A strand with an exposed edge next to a helix poses two chemical problems at once. The strand offers backbone groups for hydrogen bonding, while the helix presents a mix of greasy, polar and charged side chains. This was the site on the target, a type II toxin-antitoxin system HicB family antitoxin from Flavobacterium, and the binder was a nanobody. All structures and outcomes here were predicted by a structure model, and none was tested experimentally.

Target sequence: MKIIKIIVEETKDGFTAYADNIEGIYAGGDTLQEVKQSVLNAIRLLKENNTPENVPDVLKGDYQITYS

Starting nanobody: QVQLVESGGGLVQTGGSLRLSCAASGRTSGRIGTGWFRQAPGKEREFVSSISWSGDKKFYANSVKGRFTISRDNAKNTVYLQMNSLKAEDTAVYYCAAMIITTEGGRWVKVVMYWGQGTQVTVSS

The two are predicted to dock like this:
Amino acid sequence: MKIIKIIVEETKDGFTAYADNIEGIYAGGDTLQEVKQSVLNAIRLLKENNTPENVPDVLKGDYQITYS
Amino acid sequence: QVQLVESGGGLVQTGGSLRLSCAASGRTSGRIGTGWFRQAPGKEREFVSSISWSGDKKFYANSVKGRFTISRDNAKNTVYLQMNSLKAEDTAVYYCAAMIITTEGGRWVKVVMYWGQGTQVTVSS
């Protein structure tokens, strides 16, 4: 079981997020709940729009997402 | 496959200017935006700027607003990053990225599909 650690930061305009161990996933929203939805959408888009060899290894197989 | 080739990096004095270029080649499966990221020694790779496929939406990190300008020349399949008023803290390897950019109200997503190899920018005093 691999862990995707999402770092969430509050800004003047809402919240932003990125993955600690995945380059190229960035997301934002007005609320924490919106950011979590944006993160899930970002992961889906990355997997749908890449060939398997370009998908980060942590996203191949079973993983869990944590927010901090 | 898409290949991205960065150029225009180099050594420049504080206050100076550089223009980075990102030339894209290969096939894409849709309308893909382009962004610039940078990574300084000992730091995480960070977003600098991006431009939508159409060129009508441009985004900048707060640290570069007013100093950097992103633009697109669709005839050349090339995206430019004009960097003015450079500071020592702008020293980094700059990466071009092909990316999906979406916005829905307050929610947004930026997903990098392809990374370039990077070009070094060094700002000295």

Numbering runs sequentially along each chain, without an antibody scheme. At the start, the nanobody's CDR3 ran alongside the target strand, with W108, K110 and V112 making backbone hydrogen bonds to target G28, Y26 and G24. Between them, V109 and V111 faced the helix. Every step edited the nanobody and was compared with the template, the best design up to that point. Edited positions lay in CDR3 unless noted.

## Step 1: positions 106, 108 and 111

Changing G to N at position 106, W to T at 108 and V to M at 111 made predicted binding far weaker. The model could not place the variant reliably. W108 had covered target T16, Y26, A27 and G28, a surface threonine is probably too small to span, and V111 had rested against target A42 and L46. No single edit could be blamed.

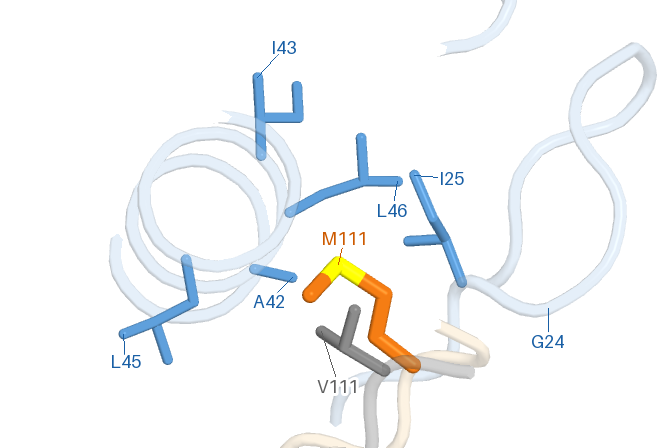
V to M at position 111 near target A42, L45 and L46, with the old side chain gray, the new one orange and target residues blue. These views use one predicted model apiece and draw its polar contacts as dashes; the text counts only contacts that most of the models share.

## Step 2: positions 107, 109 and 111

R to Y at position 107, V to Y at 109 and V to E at 111 were computed to be very unfavorable, again leaving the pose uncertain. R107 had hydrogen-bonded to target Q37, and both valines had touched target A42. A bulky ring and a carboxylate may have been poor fits against that part of the helix.

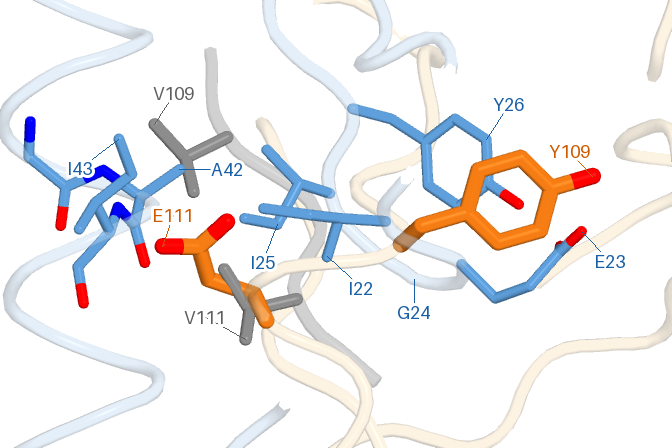
V to Y at position 109 and V to E at 111, laid onto the earlier design's pose, near target I25, Y26, N41 and A42.

## Step 3: positions 100, 109 and 112

With I to Y at position 100, V to I at 109 and V to K at 112, predicted binding was much weaker. I100 had leaned on target L45 and N49, V109 on S38 and A42, and V112 on G24. All three side chains grew, so crowding was plausible, but there was no dependable pose to confirm it.

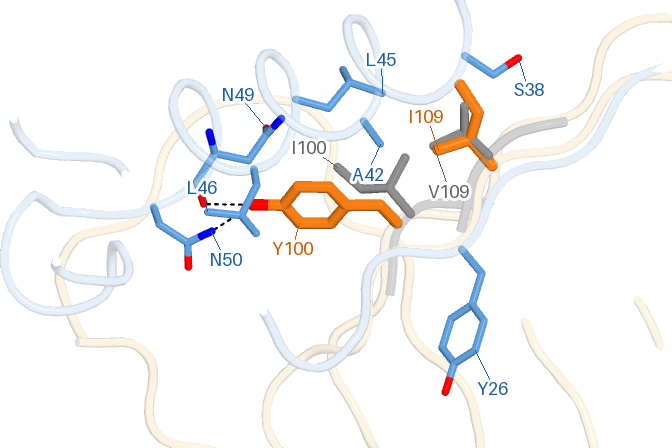
V to I at position 109 and I to Y at 100, with target S38, A42, L45 and N49.

## Step 4: positions 106 and 109

G to R at position 106 and V to T at 109 were computed to be favorable. Where glycine had only grazed the target, R106 formed a salt bridge with target D30. T109 kept valine's contact with target A42 and added hydrogen bonds to N41 and the S38 backbone, suggesting that a hydroxyl suited this partly polar spot. Nanobody T102 and the W108 backbone also gained hydrogen bonds, to target N41 and S38 respectively. This variant became the template.

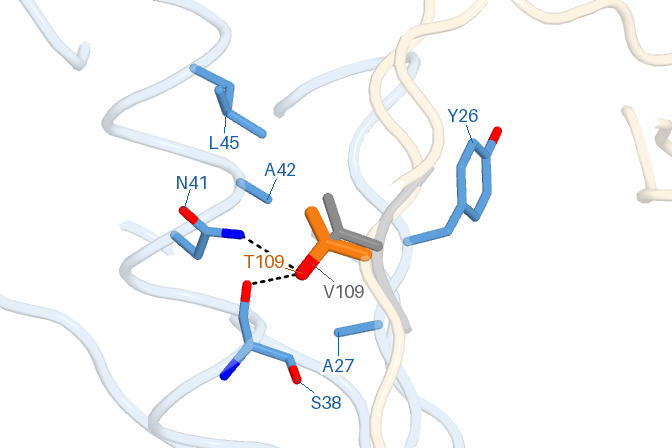
V to T at position 109, with target S38, N41 and A42.

## Step 5: positions 107, 109 and 110

Predicted binding was far weaker after R to P at position 107, T to V at 109 and K to F at 110. Proline made little of arginine's contact with target E34. Valine gave up threonine's hydrogen bonds, and those from T102 and W108 to the helix went too. F110 kept the backbone bond to target Y26 but no longer lay against that residue.

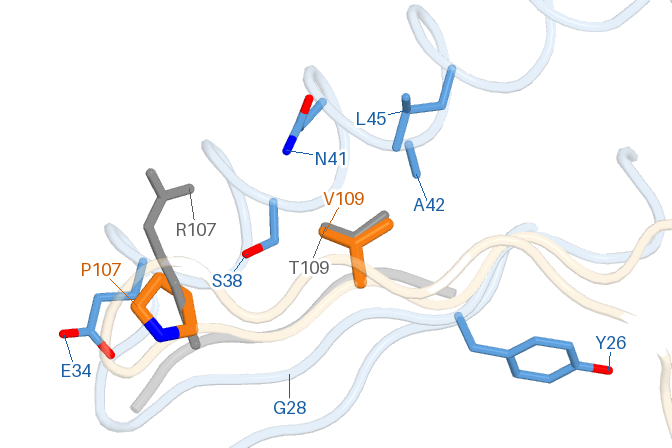
T to V at position 109 and R to P at 107, with target E34, S38, N41 and A42.

## Step 6: positions 106, 110 and 112

The combination of R to S at position 106, K to S at 110 and V to P at 112 was computed to be unfavorable. S106 traded the salt bridge to target D30 for a hydrogen bond to E34. S110 lost the side-chain contact with target Y26. Proline has no backbone NH, which probably explained why position 112 lost its hydrogen bond to target G24.

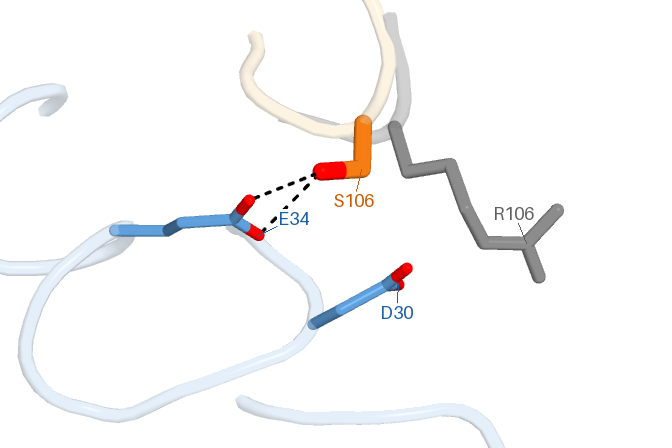
R to S at position 106, with target D30 and E34.

## Step 7: positions 100, 107 and 110

I to D at position 100, R to Q at 107 and K to L at 110 gave weaker predicted binding. Aspartate only brushed target L45 and N49, whereas isoleucine had sat against N49. Q107 added hydrogen bonds to target S38 and the E34 backbone, and L110 preserved lysine's contacts with Y26. Elsewhere, T102 and T109 lost their bonds to target N41.

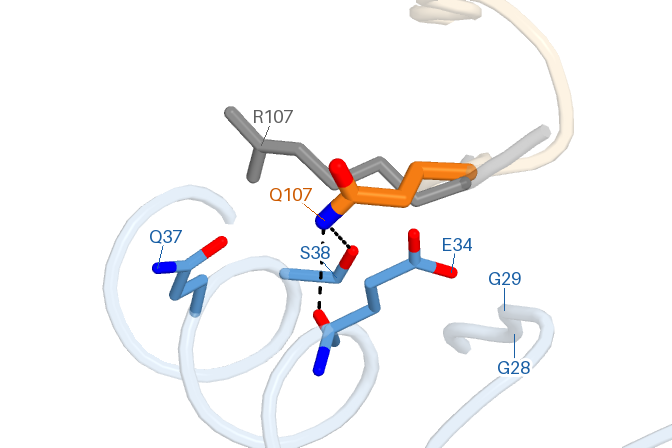
R to Q at position 107, with target E34, Q37 and S38.

## Step 8: positions 101, 107 and 110

I to L at position 101, R to Q at 107 and K to L at 110 gave stronger predicted binding. Q107 again bonded to target S38 and the E34 backbone, L110 lay against Y26, and R106 gained a bond to the D13 backbone. Position 101 had no lasting target contact in either form. Since step 7 shared the other two edits, the difference came from keeping I100, introducing L101, or both. These edits were carried into the template.

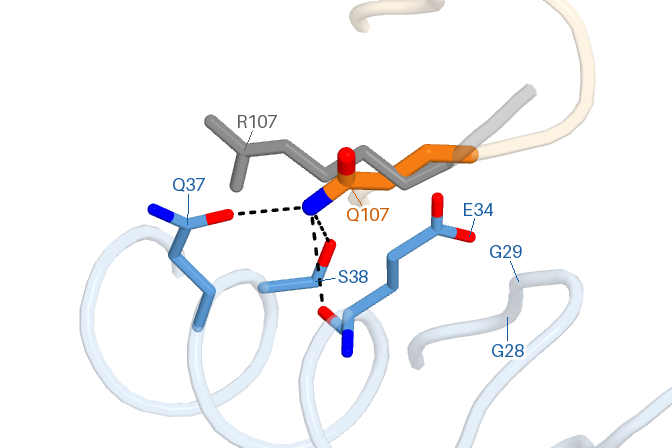
R to Q at position 107, with target G28, G29, E34 and S38.

## Step 9: positions 109 and 110

Replacing T with P at position 109 and L with F at 110 was computed to be unfavorable. Proline touched target A27, S38, N41 and A42 but could not supply threonine's hydrogen bond to S38. F110 kept leucine's contacts with target Y26. R106 lost its hold on target D13 and D30, perhaps because the loop shifted.

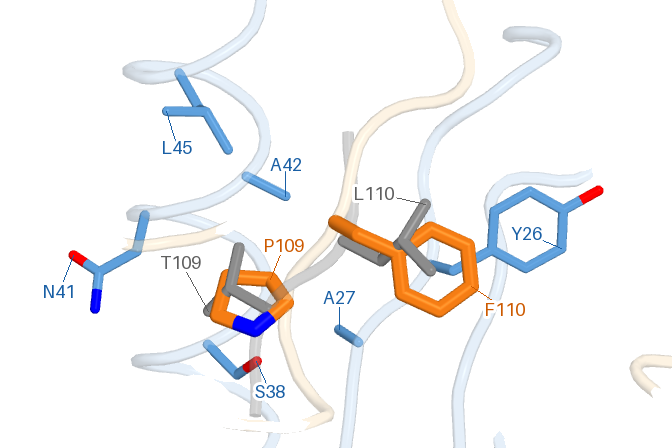
T to P at position 109 and L to F at 110, with target Y26, S38, N41 and A42.

## Step 10: positions 57 and 102

K to H at position 57, in CDR2, and T to E at 102 left predicted binding essentially unchanged. Neither residue at 57 engaged the target consistently. The longer E102 hydrogen-bonded to target N41, which threonine had only skimmed, but this brought no clear net gain and the template stayed.

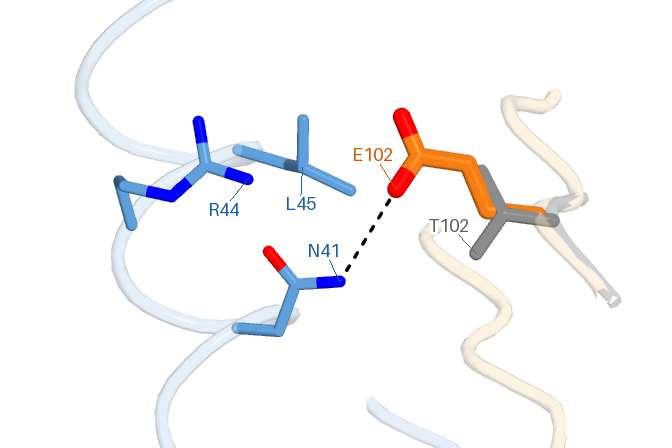
T to E at position 102, with target N41, R44 and L45.

## Step 11: positions 112 and 114

Predicted binding weakened with V to F at position 112 and Y to R at 114. F112 kept the backbone bond to target G24, but its side chain rested on Y26 instead, and framework F37 lost its own contact there. The two rings may have competed for space. R114 reached the backbone of target N49, which tyrosine had hardly met, while T109 lost its contacts with S38 and N41.

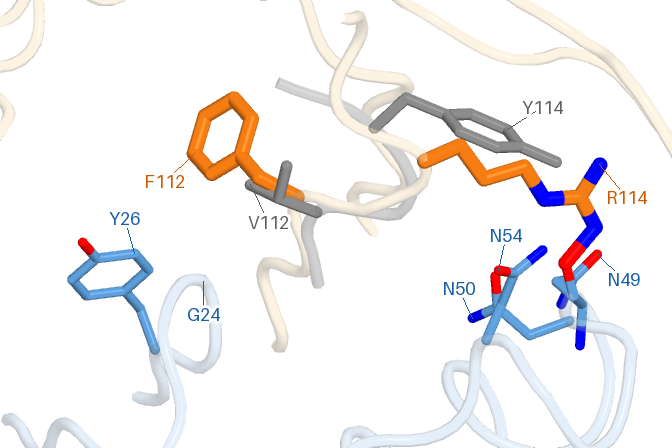
V to F at position 112 and Y to R at 114, with target G24, Y26, N49 and N50.

## Step 12: positions 106, 107 and 110

R to G at position 106, Q to M at 107 and L to K at 110 were computed to be roughly neutral, and the template was kept. Glycine gave up the bonds to target D13 and D30. M107 replaced glutamine's hydrogen bonds with packing along target E34, Q37 and S38, while K110 contacted Y26 as leucine had. Either the new packing compensated or the lost bonds mattered little.

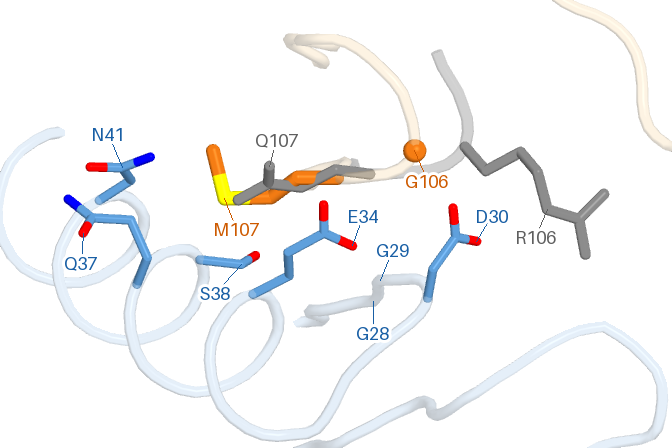
Q to M at position 107 and R to G at 106, with target D30, E34, Q37 and S38.

## Step 13: positions 30, 102 and 110

Together, G to N at position 30, in CDR1, T to E at 102 and L to I at 110 strengthened predicted binding. Position 30 made no persistent target contact before or after. E102 bonded to target N41 and this time also lay against L45. I110 kept leucine's contacts with target Y26, while V112 gained contact with Y26, W108 with T16, and framework N62 bonded to D13. Given step 10, the glutamate could not be credited alone. This design became the template.

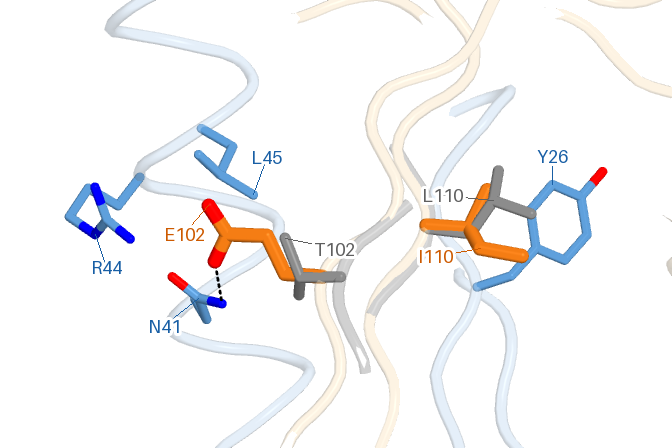
L to I at position 110 and T to E at 102, with target Y26, N41 and L45.

## Step 14: positions 102, 106 and 110

E to G at position 102, R to P at 106 and I to L at 110 were computed to be strongly unfavorable. Glycine abandoned target N41 and L45. Proline still touched target D30 but lost the salt bridge and the bond to D13. L110 held on to target Y26, yet W108 and T109 each lost a bond to S38, suggesting a looser fit along the helix.

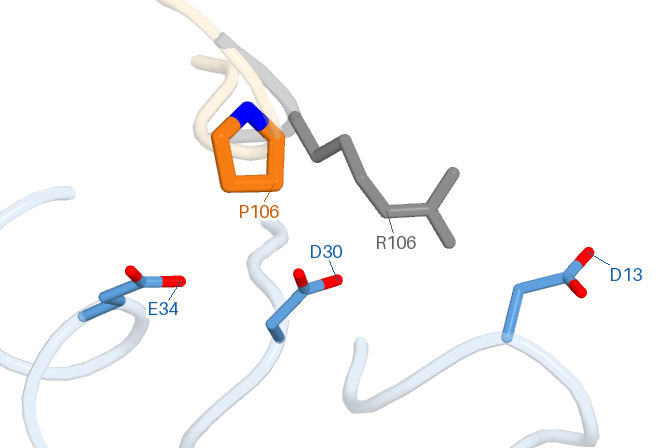
R to P at position 106, with target D13, D30 and E34.

## Step 15: positions 100, 109 and 110

After I to V at position 100, T to G at 109 and I to Y at 110, predicted binding was far weaker and no trustworthy pose emerged. Glycine removed the side chain that had engaged target S38, N41 and A42, and may have made the loop floppier. The changes facing target N49 and Y26 could also have contributed.

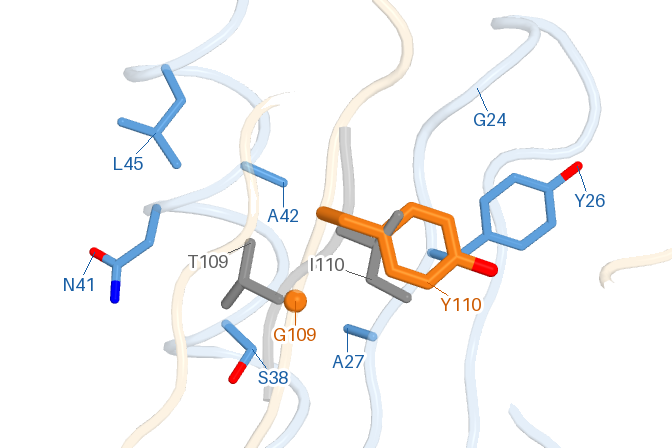
I to Y at position 110 and T to G at 109, with target Y26, S38, N41 and A42.

## Step 16: positions 100 and 106

I to M at position 100 with R to G at 106 was computed to be unfavorable. Methionine touched target L45 as well as N49, but glycine lost the bonds to D13 and D30, and Q107 lost its bond to S38. The same glycine had been tolerated in step 12, so its cost may have depended on its neighbors, or methionine may have been the liability.

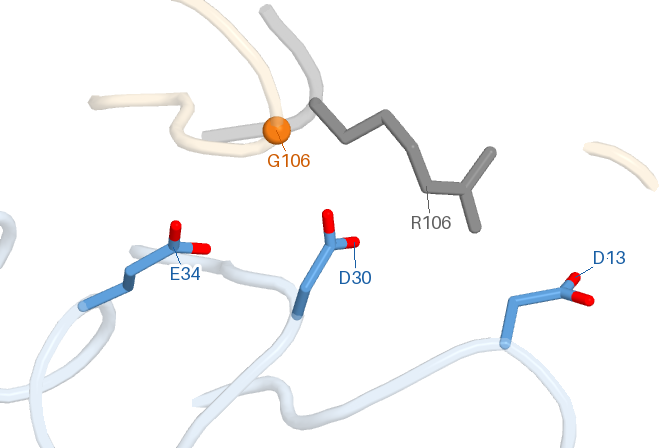
R to G at position 106, with target D13, D30 and E34.

## Step 17: positions 31, 111 and 112

R to I at position 31, in CDR1, V to I at 111 and V to L at 112 left predicted binding much weaker, with the binder's placement unresolved. Removing R31 should have relieved repulsion from target R44. However, V111 had nestled among target A42, L45 and L46, and V112 against G24 and Y26, where even one extra carbon may have been too much.

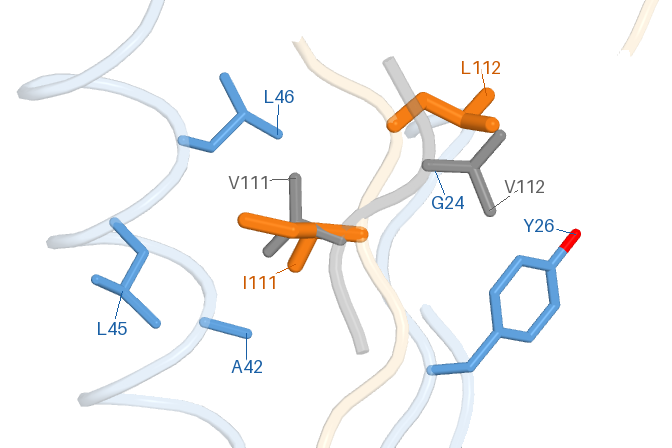
V to I at position 111 and V to L at 112, with target G24, Y26, A42, L45 and L46.

## Step 18: positions 100, 110 and 112

I to V at position 100, I to A at 110 and V to I at 112 were computed to be highly unfavorable. V100 touched target L45 and N49, and I112 kept valine's contacts. A110 retained its backbone bond but no longer covered target Y26. Framework R45 and N62 also lost their bonds to target E23 and D13. These losses only partly explained so large a drop.

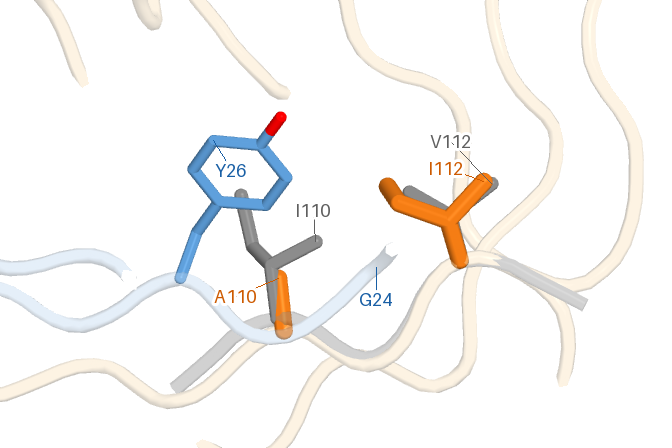
I to A at position 110 and V to I at 112, with target G24 and Y26.

## The resulting design

The template from step 13 was the best overall, with a confidently modelled interface and far stronger predicted binding than the start. It carried N30, L101, E102, R106, Q107, T109 and I110.

Final nanobody: QVQLVESGGGLVQTGGSLRLSCAASGRTSNRIGTGWFRQAPGKEREFVSSISWSGDKKFYANSVKGRFTISRDNAKNTVYLQMNSLKAEDTAVYYCAAMILETEGRQWTIVVMYWGQGTQVTVSS

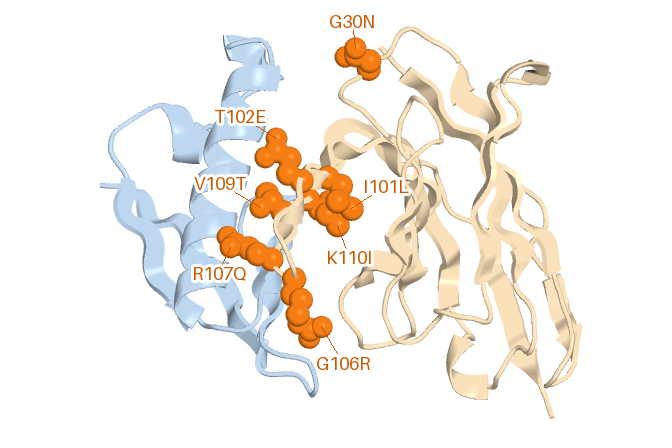
The whole final complex, with the target pale blue, the binder pale orange and side chains that differ from the start as orange spheres.

## What the predictions favored

The predictions favored a CDR3 that paired with target G28, Y26 and G24 through the backbone of binder positions 108, 110 and 112. Tryptophan at 108 covered the strand, and a medium or long nonaromatic side chain at 110 (isoleucine, leucine or lysine) lay against target Y26. Toward the helix, they favored threonine at 109 for target S38, N41 and A42, and compact hydrophobic residues nearby: I100, V111 and V112, the last facing the strand. Every variant that changed one of those three scored lower in predicted binding, though always with other edits present.

The edges appeared more tolerant. The best design placed R106 by target D30, Q107 by E34 and S38, and E102 by N41 and L45, but no step isolated their contributions. The predictions argued against prolines in this stretch, enlarging the valines, adding charge at 100 or 111, and tiny or aromatic side chains at 109 or 110.